A lysine on one strand of the target, a thermonuclease family protein from Comamonadaceae, sits at a busy spot: the starting design pairs acidic side chains with its charged tip and rests a leucine against it. That design is a helical minibinder of 63 residues. All structures and binding outcomes here come from computation, not experiment.

Target: MLKRWRRRARAAVLTALGLAGGLIGGWAGGWWDVPWLDDLGILGGLGGNRTPQACIVTKVSDGDTLQARCTQGSRKPALHKVRLRAIDAPELRQAYGQQARLALTRLCLSASFTLPPKPRTDQYGRLLLDLECGGVDVAQRMVGTGMAWVYHHEAQRYPALVALQAQARRSGKGLWGQAKPQEPWLWRKQHAR

Starting binder: QDDDERMFRLLDAINRLYEANRDRLDDEDGENLDMYRQLAEEALEDGEYDEFMRVVAAMLALL

Folding the sequences together gives this model.
């Protein structure tokens, strides 16, 4: 009787340490029937999914798209693709595409943010968000430095971004230093595959 | 030992890990790891140790 109690206590501690994210697989036995990781999260999360998800940017795909790992309480991390809703960055193979990707990477890589409740998604399952990275408004930085366009369908929602875009254009910043800057949505249309 | 030497050794170990896993990586992850390596080197040259560790954490997350 004493041996079983000590073994369960040890396994519970290792599972509870969250290290068990990597070690749980080694001790799957009876502990999977009592999901201690979920139980620790369940006690905090029994009110549904109202616990805010803490997210960390794990990679940047292009100048307006990134991936984040998000955790809600003690639940398993989930990967989310995030689309910055206010901006449209050059595509990777478009002029300034790699520069925009680098700019977003410098700004947001490994940055933390809190996922809002019930985030909107697009038809591809990407979360549509406005983000701050390191206290910096991402859309304002990307537009203001000429690394992205204001997304034209959102322009009326973001009059400050439209003003920043106009200023970046007058100053020849980033992509506005080109002789003929091309809208990313037009470029995508011409290079659809 | 100074912190610069330890950080260079960490980056070198990560670069060896990257080369050992290259065949498992898709093109996007490979391109990102190449970029992140350069960002980590820049951060270390600039003495930005917090930035270095943030970039290294992102590299490890892809590997």
């Amino acid at each position: 009787m004493l041996k079983r109690w000590r073994r369960r206590a040890r396994a519970a501690v290792l599972t509870a340490l969250g290290l068990a994210g990597g070690l749980i697989g080694g001790w799957a036995g009876g502990w999977w029937d009592v999901p201690w990781l979920d139980d620790l999260g369940i006690l905090g999360g029994l009110g549904g999914n109202r616990t805010p998800q803490a997210c960390i940017v794990t990679k940047v795909s292009d100048g307006d798209t990134l991936q984040a790992r998000c955790t809600q309480g003690s639940r398993k991390p989930a990967l989310h693709k995030v689309r910055l809703r206010a901006i449209d960055a050059p595509e990777l193979r478009q002029a300034y595409g790699q520069q925009a990707r680098l700019a977003l990477t410098r700004l947001c890589l490994s940055a933390s943010f809190t996922l809002p409740p019930k985030p909107r998604t697009d038809q591809y399952g990407r979360l549509l968000l406005d983000l701050e990275c390191g206290g910096v408004d991402v859309a304002q930085r990307m537009v203001g430095t000429g690394m992205a366009w204001v997304y034209h369908h959102e322009a009326q929602r973001y009059p400050a971004l439209v003003a920043l875009q106009a200023q970046a254009r007058r100053s020849g910043k980033g992509l506005w230093g080109q002789a003929k800057p091309q809208e990313p949505w037009l470029w995508r249309k011409q290079h659809a595959r | 030992q100074d912190d610069d030497e330890r950080m260079f050794r960490l980056l070198d170990a990560i670069n060896r890990l990257y080369e050992a896993n290259r065949d498992r990586l898709d093109d996007e992850d490979g391109e990102n790891l190449d970029m992140y390596r350069q960002l980590a080197e820049e951060a270390l040259e600039d003495g930005e140790y917090d930035e270095f560790m943030r970039v290294v954490a992102a590299m490890l997350a892809l590997l």

The lysine is K59. Nearby, the target offers L109 and S110 on a strand, and R101, L102, T105 and R106 on a helix. Each candidate mutates the binder and is compared with the parent sequence, the best design so far.

## Candidate 1

What does E28Q/Y36R/L39W/L62M do? On helix 2, E28 forms a salt bridge with target K59, Y36 touches target T105 and L109, and L39 meets target R106. On helix 3, L62 lies against K59.

Prediction: The candidate underperforms in silico, with no reliable pose. Losing a charge pair while reshaping nonpolar contacts may be too disruptive.

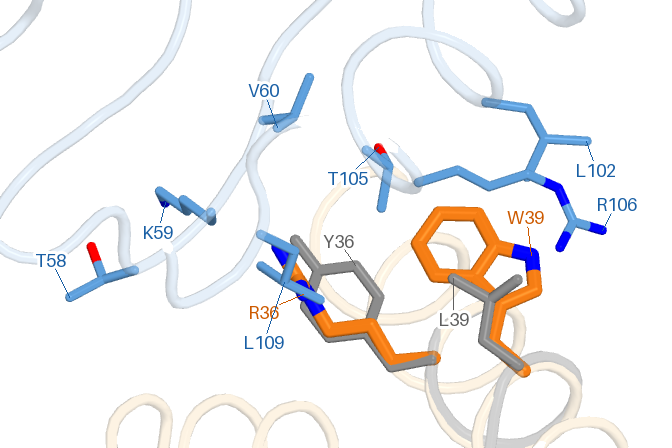
Y36R and L39W, overlaid on the parent pose near target T105, R106 and L109, with old side chains gray, new ones orange and target residues blue. These views use one predicted model apiece and draw its polar contacts as dashes; the text follows the consensus of the predictions, so the two can differ.

## Candidate 2

What about A57I, at a helix 3 position with no lasting target contact?

Prediction: It is tolerated, and the parent stays. The pose moves, but isoleucine finds no stable partner either.

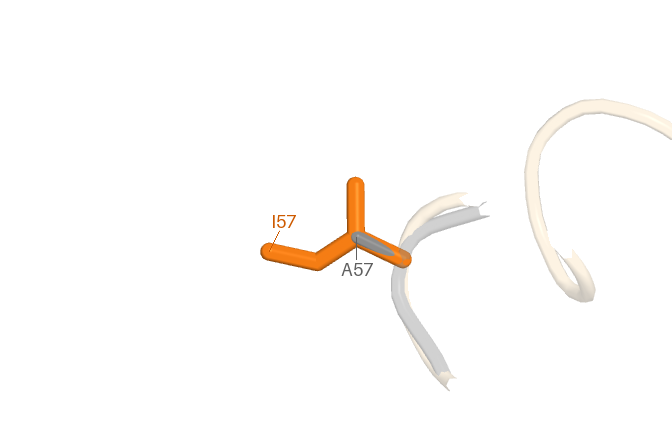
A57I, with the old binder overlaid on the new pose and no target residue close enough to draw.

## Candidate 3

How does M35Y fare? On helix 2, M35 nestles against target R101, L102 and T105.

Prediction: The mutation is damaging, leaving the pose uncertain. In this parent, a rigid ring may fit less easily than flexible methionine.

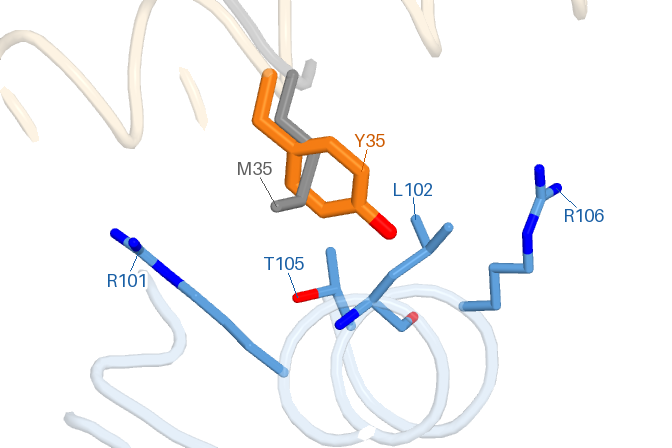
M35Y, overlaid on the parent pose beside target R101, L102, T105 and R106.

## Candidate 4

What follows from E51M/M53Q/A57I? None of these helix 3 residues keeps contact with the target.

Prediction: The trio outperforms in silico and becomes the parent sequence. In a shifted pose, M51 lies along target R106, Q53 touches target W31 and hydrogen-bonds to its backbone, and I57 meets target W36. Binder R54 gains a hydrogen bond to the R106 backbone. A57I alone changed little, so the benefit probably needs at least one of its companions.

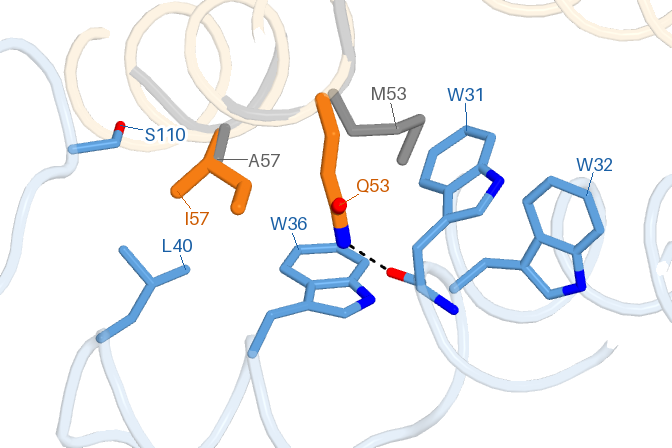
M53Q and A57I near target W31 and W36, with the old binder overlaid on the new pose.

## Candidate 5

What happens with D3E/Q53M/R54S/L60F? D3 grazes target W27, Q53 holds target W31, and L60 touches target L17. On helix 3, R54 hydrogen-bonds to the target backbone at R106 and L109 and also engages S110.

Prediction: This set is severely damaging, and no dependable pose emerges. Serine lacks arginine's reach, a plausible cause, though the other mutations may contribute.

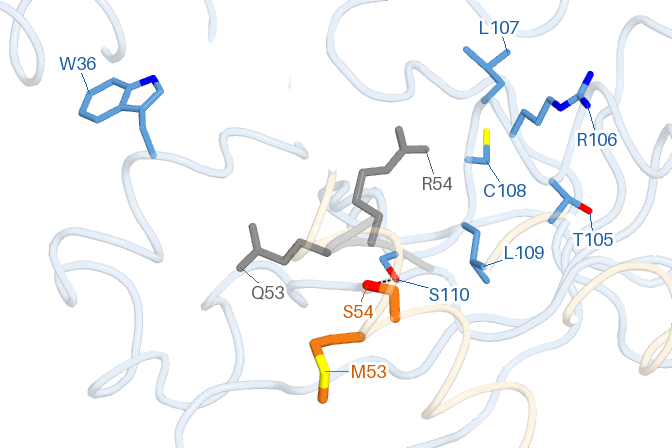
R54S and Q53M beside target W36, R106, L109 and S110.

## Candidate 6

And M35Y/D50E/A61M? M35 lies on the target helix, while D50 and A61, on helix 3, have no regular partners.

Prediction: The combination is tolerated, without displacing the parent. The binder shifts, Y35 rests on target R101, and M61 reaches target I56 and T58. Binder L39 and E42 lose target R106, so gains and losses may cancel.

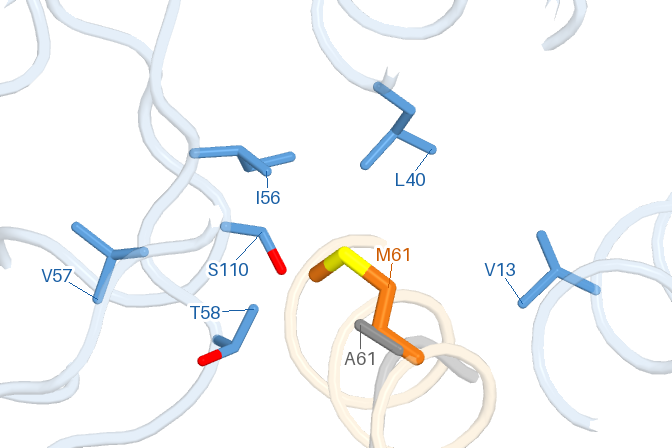
A61M near target I56, V57 and T58.

## Candidate 7

What is the effect of R6A/R54Q? R6, on helix 1, touches target I24, and R54 grips the target backbone.

Prediction: The pair underperforms badly in silico and yields no trustworthy pose. Glutamine can donate hydrogen bonds, but it is shorter than arginine and uncharged, which may suit backbone oxygens less well. R6A could share the blame.

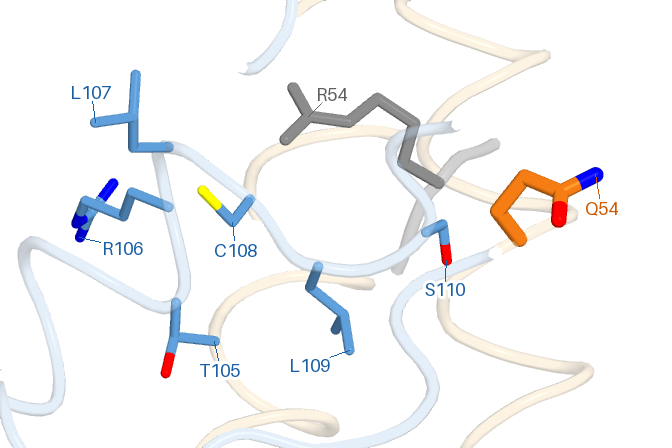
R54Q beside target R106, L109 and S110.

## Candidate 8

Where does F8E/A61M lead? Neither F8, on helix 1, nor A61 consistently touches the target.

Prediction: These mutations are advantageous, and both carry forward. The pose adjusts and M61 again covers target I56 and T58, while E8 stays off the interface. Methionine's reach to that strand may help, but its effect is not separated from that of F8E.

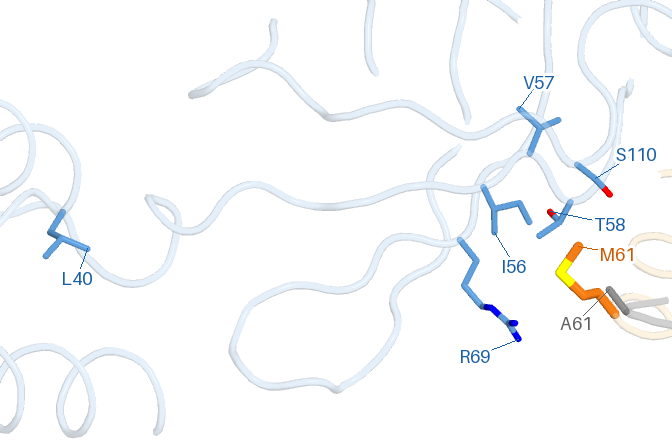
A61M beside target I56, T58 and R69.

## Candidate 9

What comes of N32Y/R54Q/A58S/L62N? On helix 2, N32 hydrogen-bonds to target R101. On helix 3, R54 holds the target backbone, A58 touches target L109, and L62 meets target K59.

Prediction: The result is highly damaging, with no convincing pose. R54 is replaced again and nonpolar contacts turn polar, and either could be responsible.

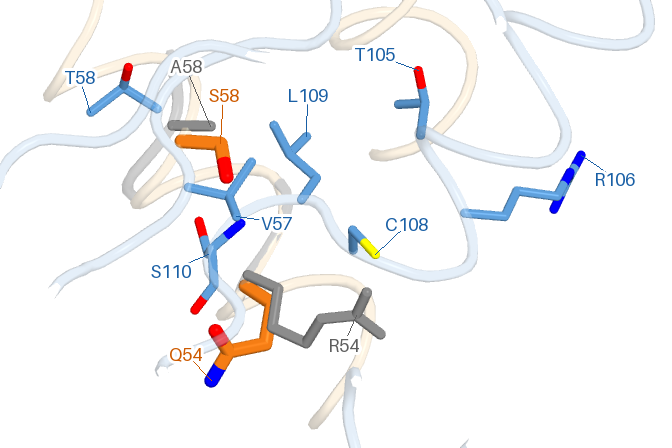
R54Q and A58S, overlaid on the parent pose near target R106, L109 and S110.

## Candidate 10

What does N32A do by itself, given asparagine's hydrogen bond to target R101?

Prediction: It outperforms by a wide margin in silico and joins the parent sequence. The binder repositions, A32 settles against target K59, and binder L10 picks up target W27. A small nonpolar group probably fits the lysine's hydrocarbon stem well enough to outweigh the lost bond.

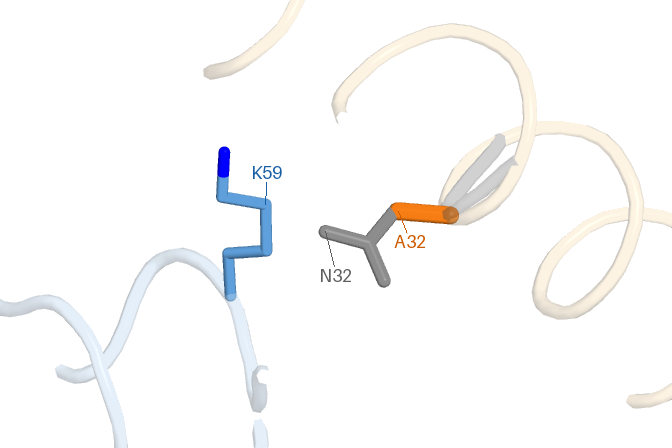
N32A beside target K59, with the old binder overlaid on the new pose.

## Candidate 11

How about M7F/L60V? In this parent, neither M7 on helix 1 nor L60 on helix 3 has a persistent target contact.

Prediction: Both together are tolerated, and the parent is kept. As the pose moves, F7 meets target A20 and I24, and V60 meets target R10, V13 and L14, while binder L10 releases W27. Extra contacts with the target's N-terminal stretch seem to bring no net gain.

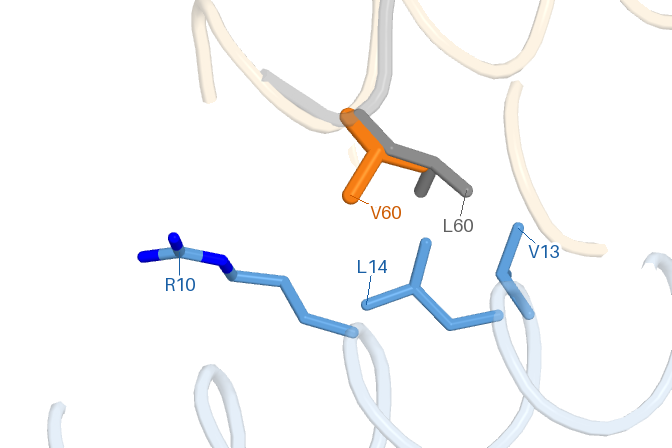
L60V near target R10, V13 and L14, with the old binder overlaid on the new pose.

## Candidate 12

What results from N21Q/M35Y/E41R/D50E? M35 now touches target L102, and the other three have no stable target partner.

Prediction: The set is advantageous and makes the new parent sequence. The pose shifts, Y35 leans on target R101, and binder E28 trades its hydrogen bond with target S61 for a salt bridge with target K81. Q21, R41 and E50 remain unengaged. An aromatic ring can suit arginine, but M35Y was damaging in candidate 3, so its value appears to depend on context.

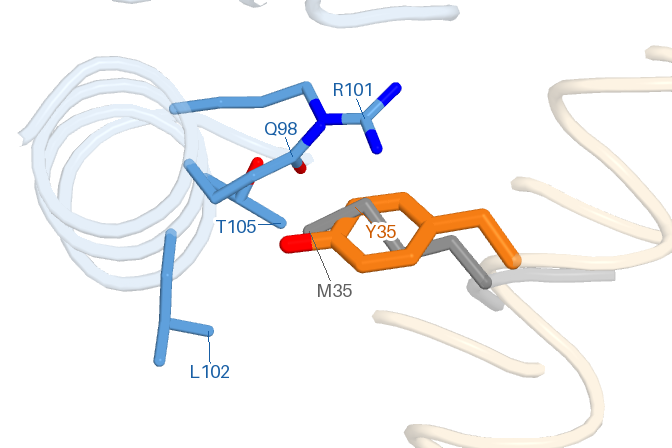
M35Y beside target Q98, R101, L102 and T105.

## Candidate 13

What does helix 3 make of R54L/A58L/L62Q? R54 now bonds to the target backbone at R106, L107 and L109. A58 touches L109, and L62 touches target K59.

Prediction: In silico, the candidate underperforms sharply, and its pose is unresolved. A leucine side chain cannot make R54's hydrogen bonds, and added bulk at 58 may crowd L109.

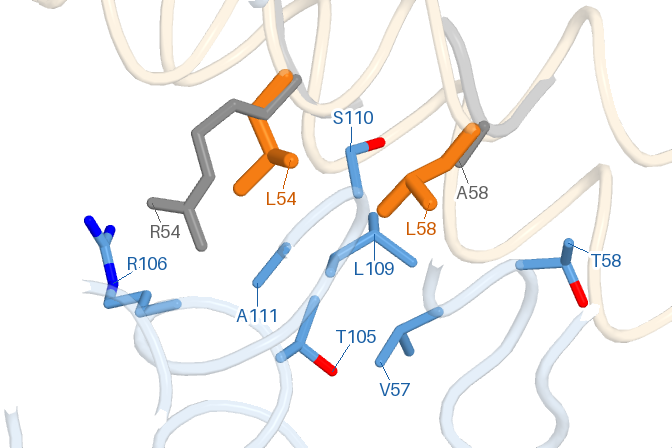
R54L and A58L, overlaid on the parent pose near target R106, L109 and S110.

## Candidate 14

What about A58S alone, where alanine sits against target L109?

Prediction: The change is strongly damaging. S58 still touches L109 and even adds a hydrogen bond to target S110, so the contacts do not explain the loss. Burying a hydroxyl beside leucine may be costly.

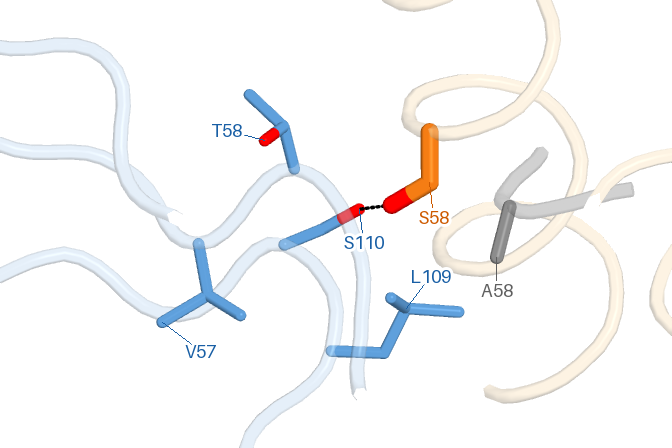
A58S beside target L109 and S110.

## Candidate 15

How does A32D/I57L compare? A32 rests on target K59, and I57 only brushes target S110.

Prediction: It underperforms heavily in silico. In an altered pose, D32 forms salt bridges with target K59 and R101, and L57 reaches target W36. However, binder E28 loses its bridge to K81 and binder E31 its bridge to R101. Aspartate may compete with its acidic neighbours, though I57L is not ruled out.

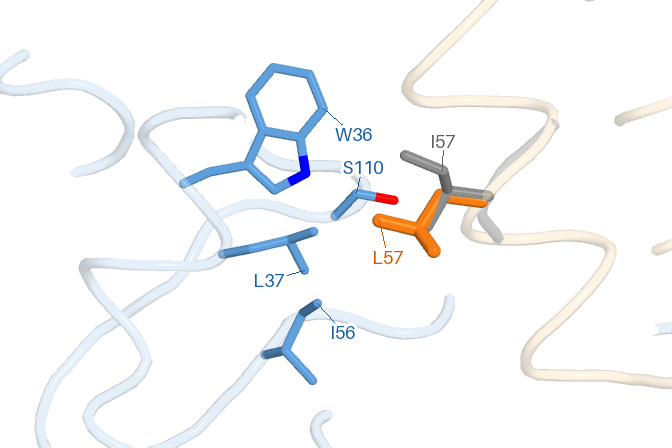
I57L near target W36 and S110, with the old binder overlaid on the new pose.

## Candidate 16

What does Y36M change? On helix 2, Y36 spans target K59 and L109 and hydrogen-bonds to the backbone of target V60.

Prediction: The mutation is very damaging. M36 keeps only the L109 contact, suggesting that tyrosine's broad ring and hydroxyl tie the neighbouring strands to the binder in a way methionine cannot.

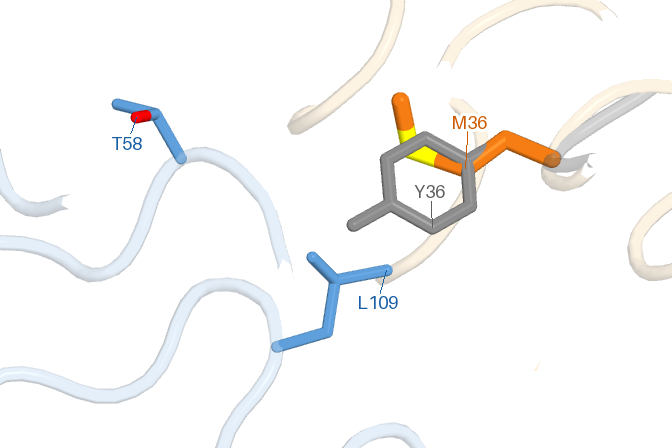
Y36M beside target T58 and L109.

## What this target wants

The best design is candidate 12, which carries F8E/N21Q/N32A/M35Y/E41R/D50E/E51M/M53Q/A57I/A61M. It far outperforms the start in silico, with a confidently modelled interface.

Final binder: QDDDERMERLLDAINRLYEAQRDRLDDEDGEALDYYRQLAREALEDGEYEMFQRVVIAMLMLL

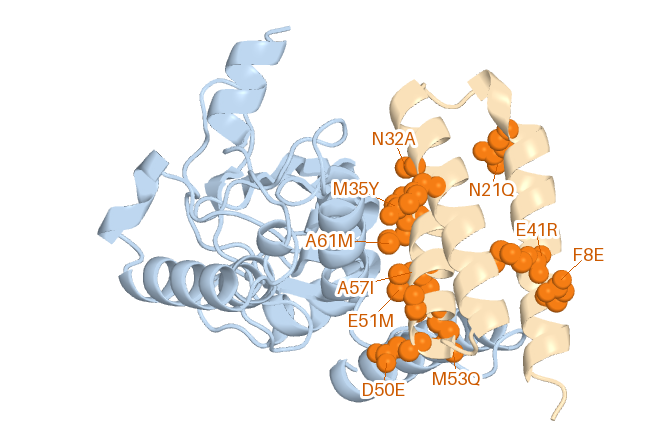
The final complex, with the target pale blue, the binder pale orange and side chains that differ from the start as orange spheres.

The predictions favor a close nonpolar fit around target K59 and L109. The clearest evidence, from single mutations, supports alanine at binder positions 32 and 58 and tyrosine at 36. Arginine also looks important at 54, facing the target backbone from R106 to L109, although it was only ever replaced alongside other residues.

Around that core, the model places binder acids against target bases: E28 and D29 with K59, E31 with R101, and E48 with R106. Binder Y35, M51, M61 and L62 add packing against target R101, R106, I56 and K59, respectively, though their individual benefits are unproven.

The predictions argue against polar side chains at 32 and 58, methionine at 36, and shorter, uncharged replacements for R54. On this surface, a new hydrogen bond or salt bridge does not guarantee better predicted binding.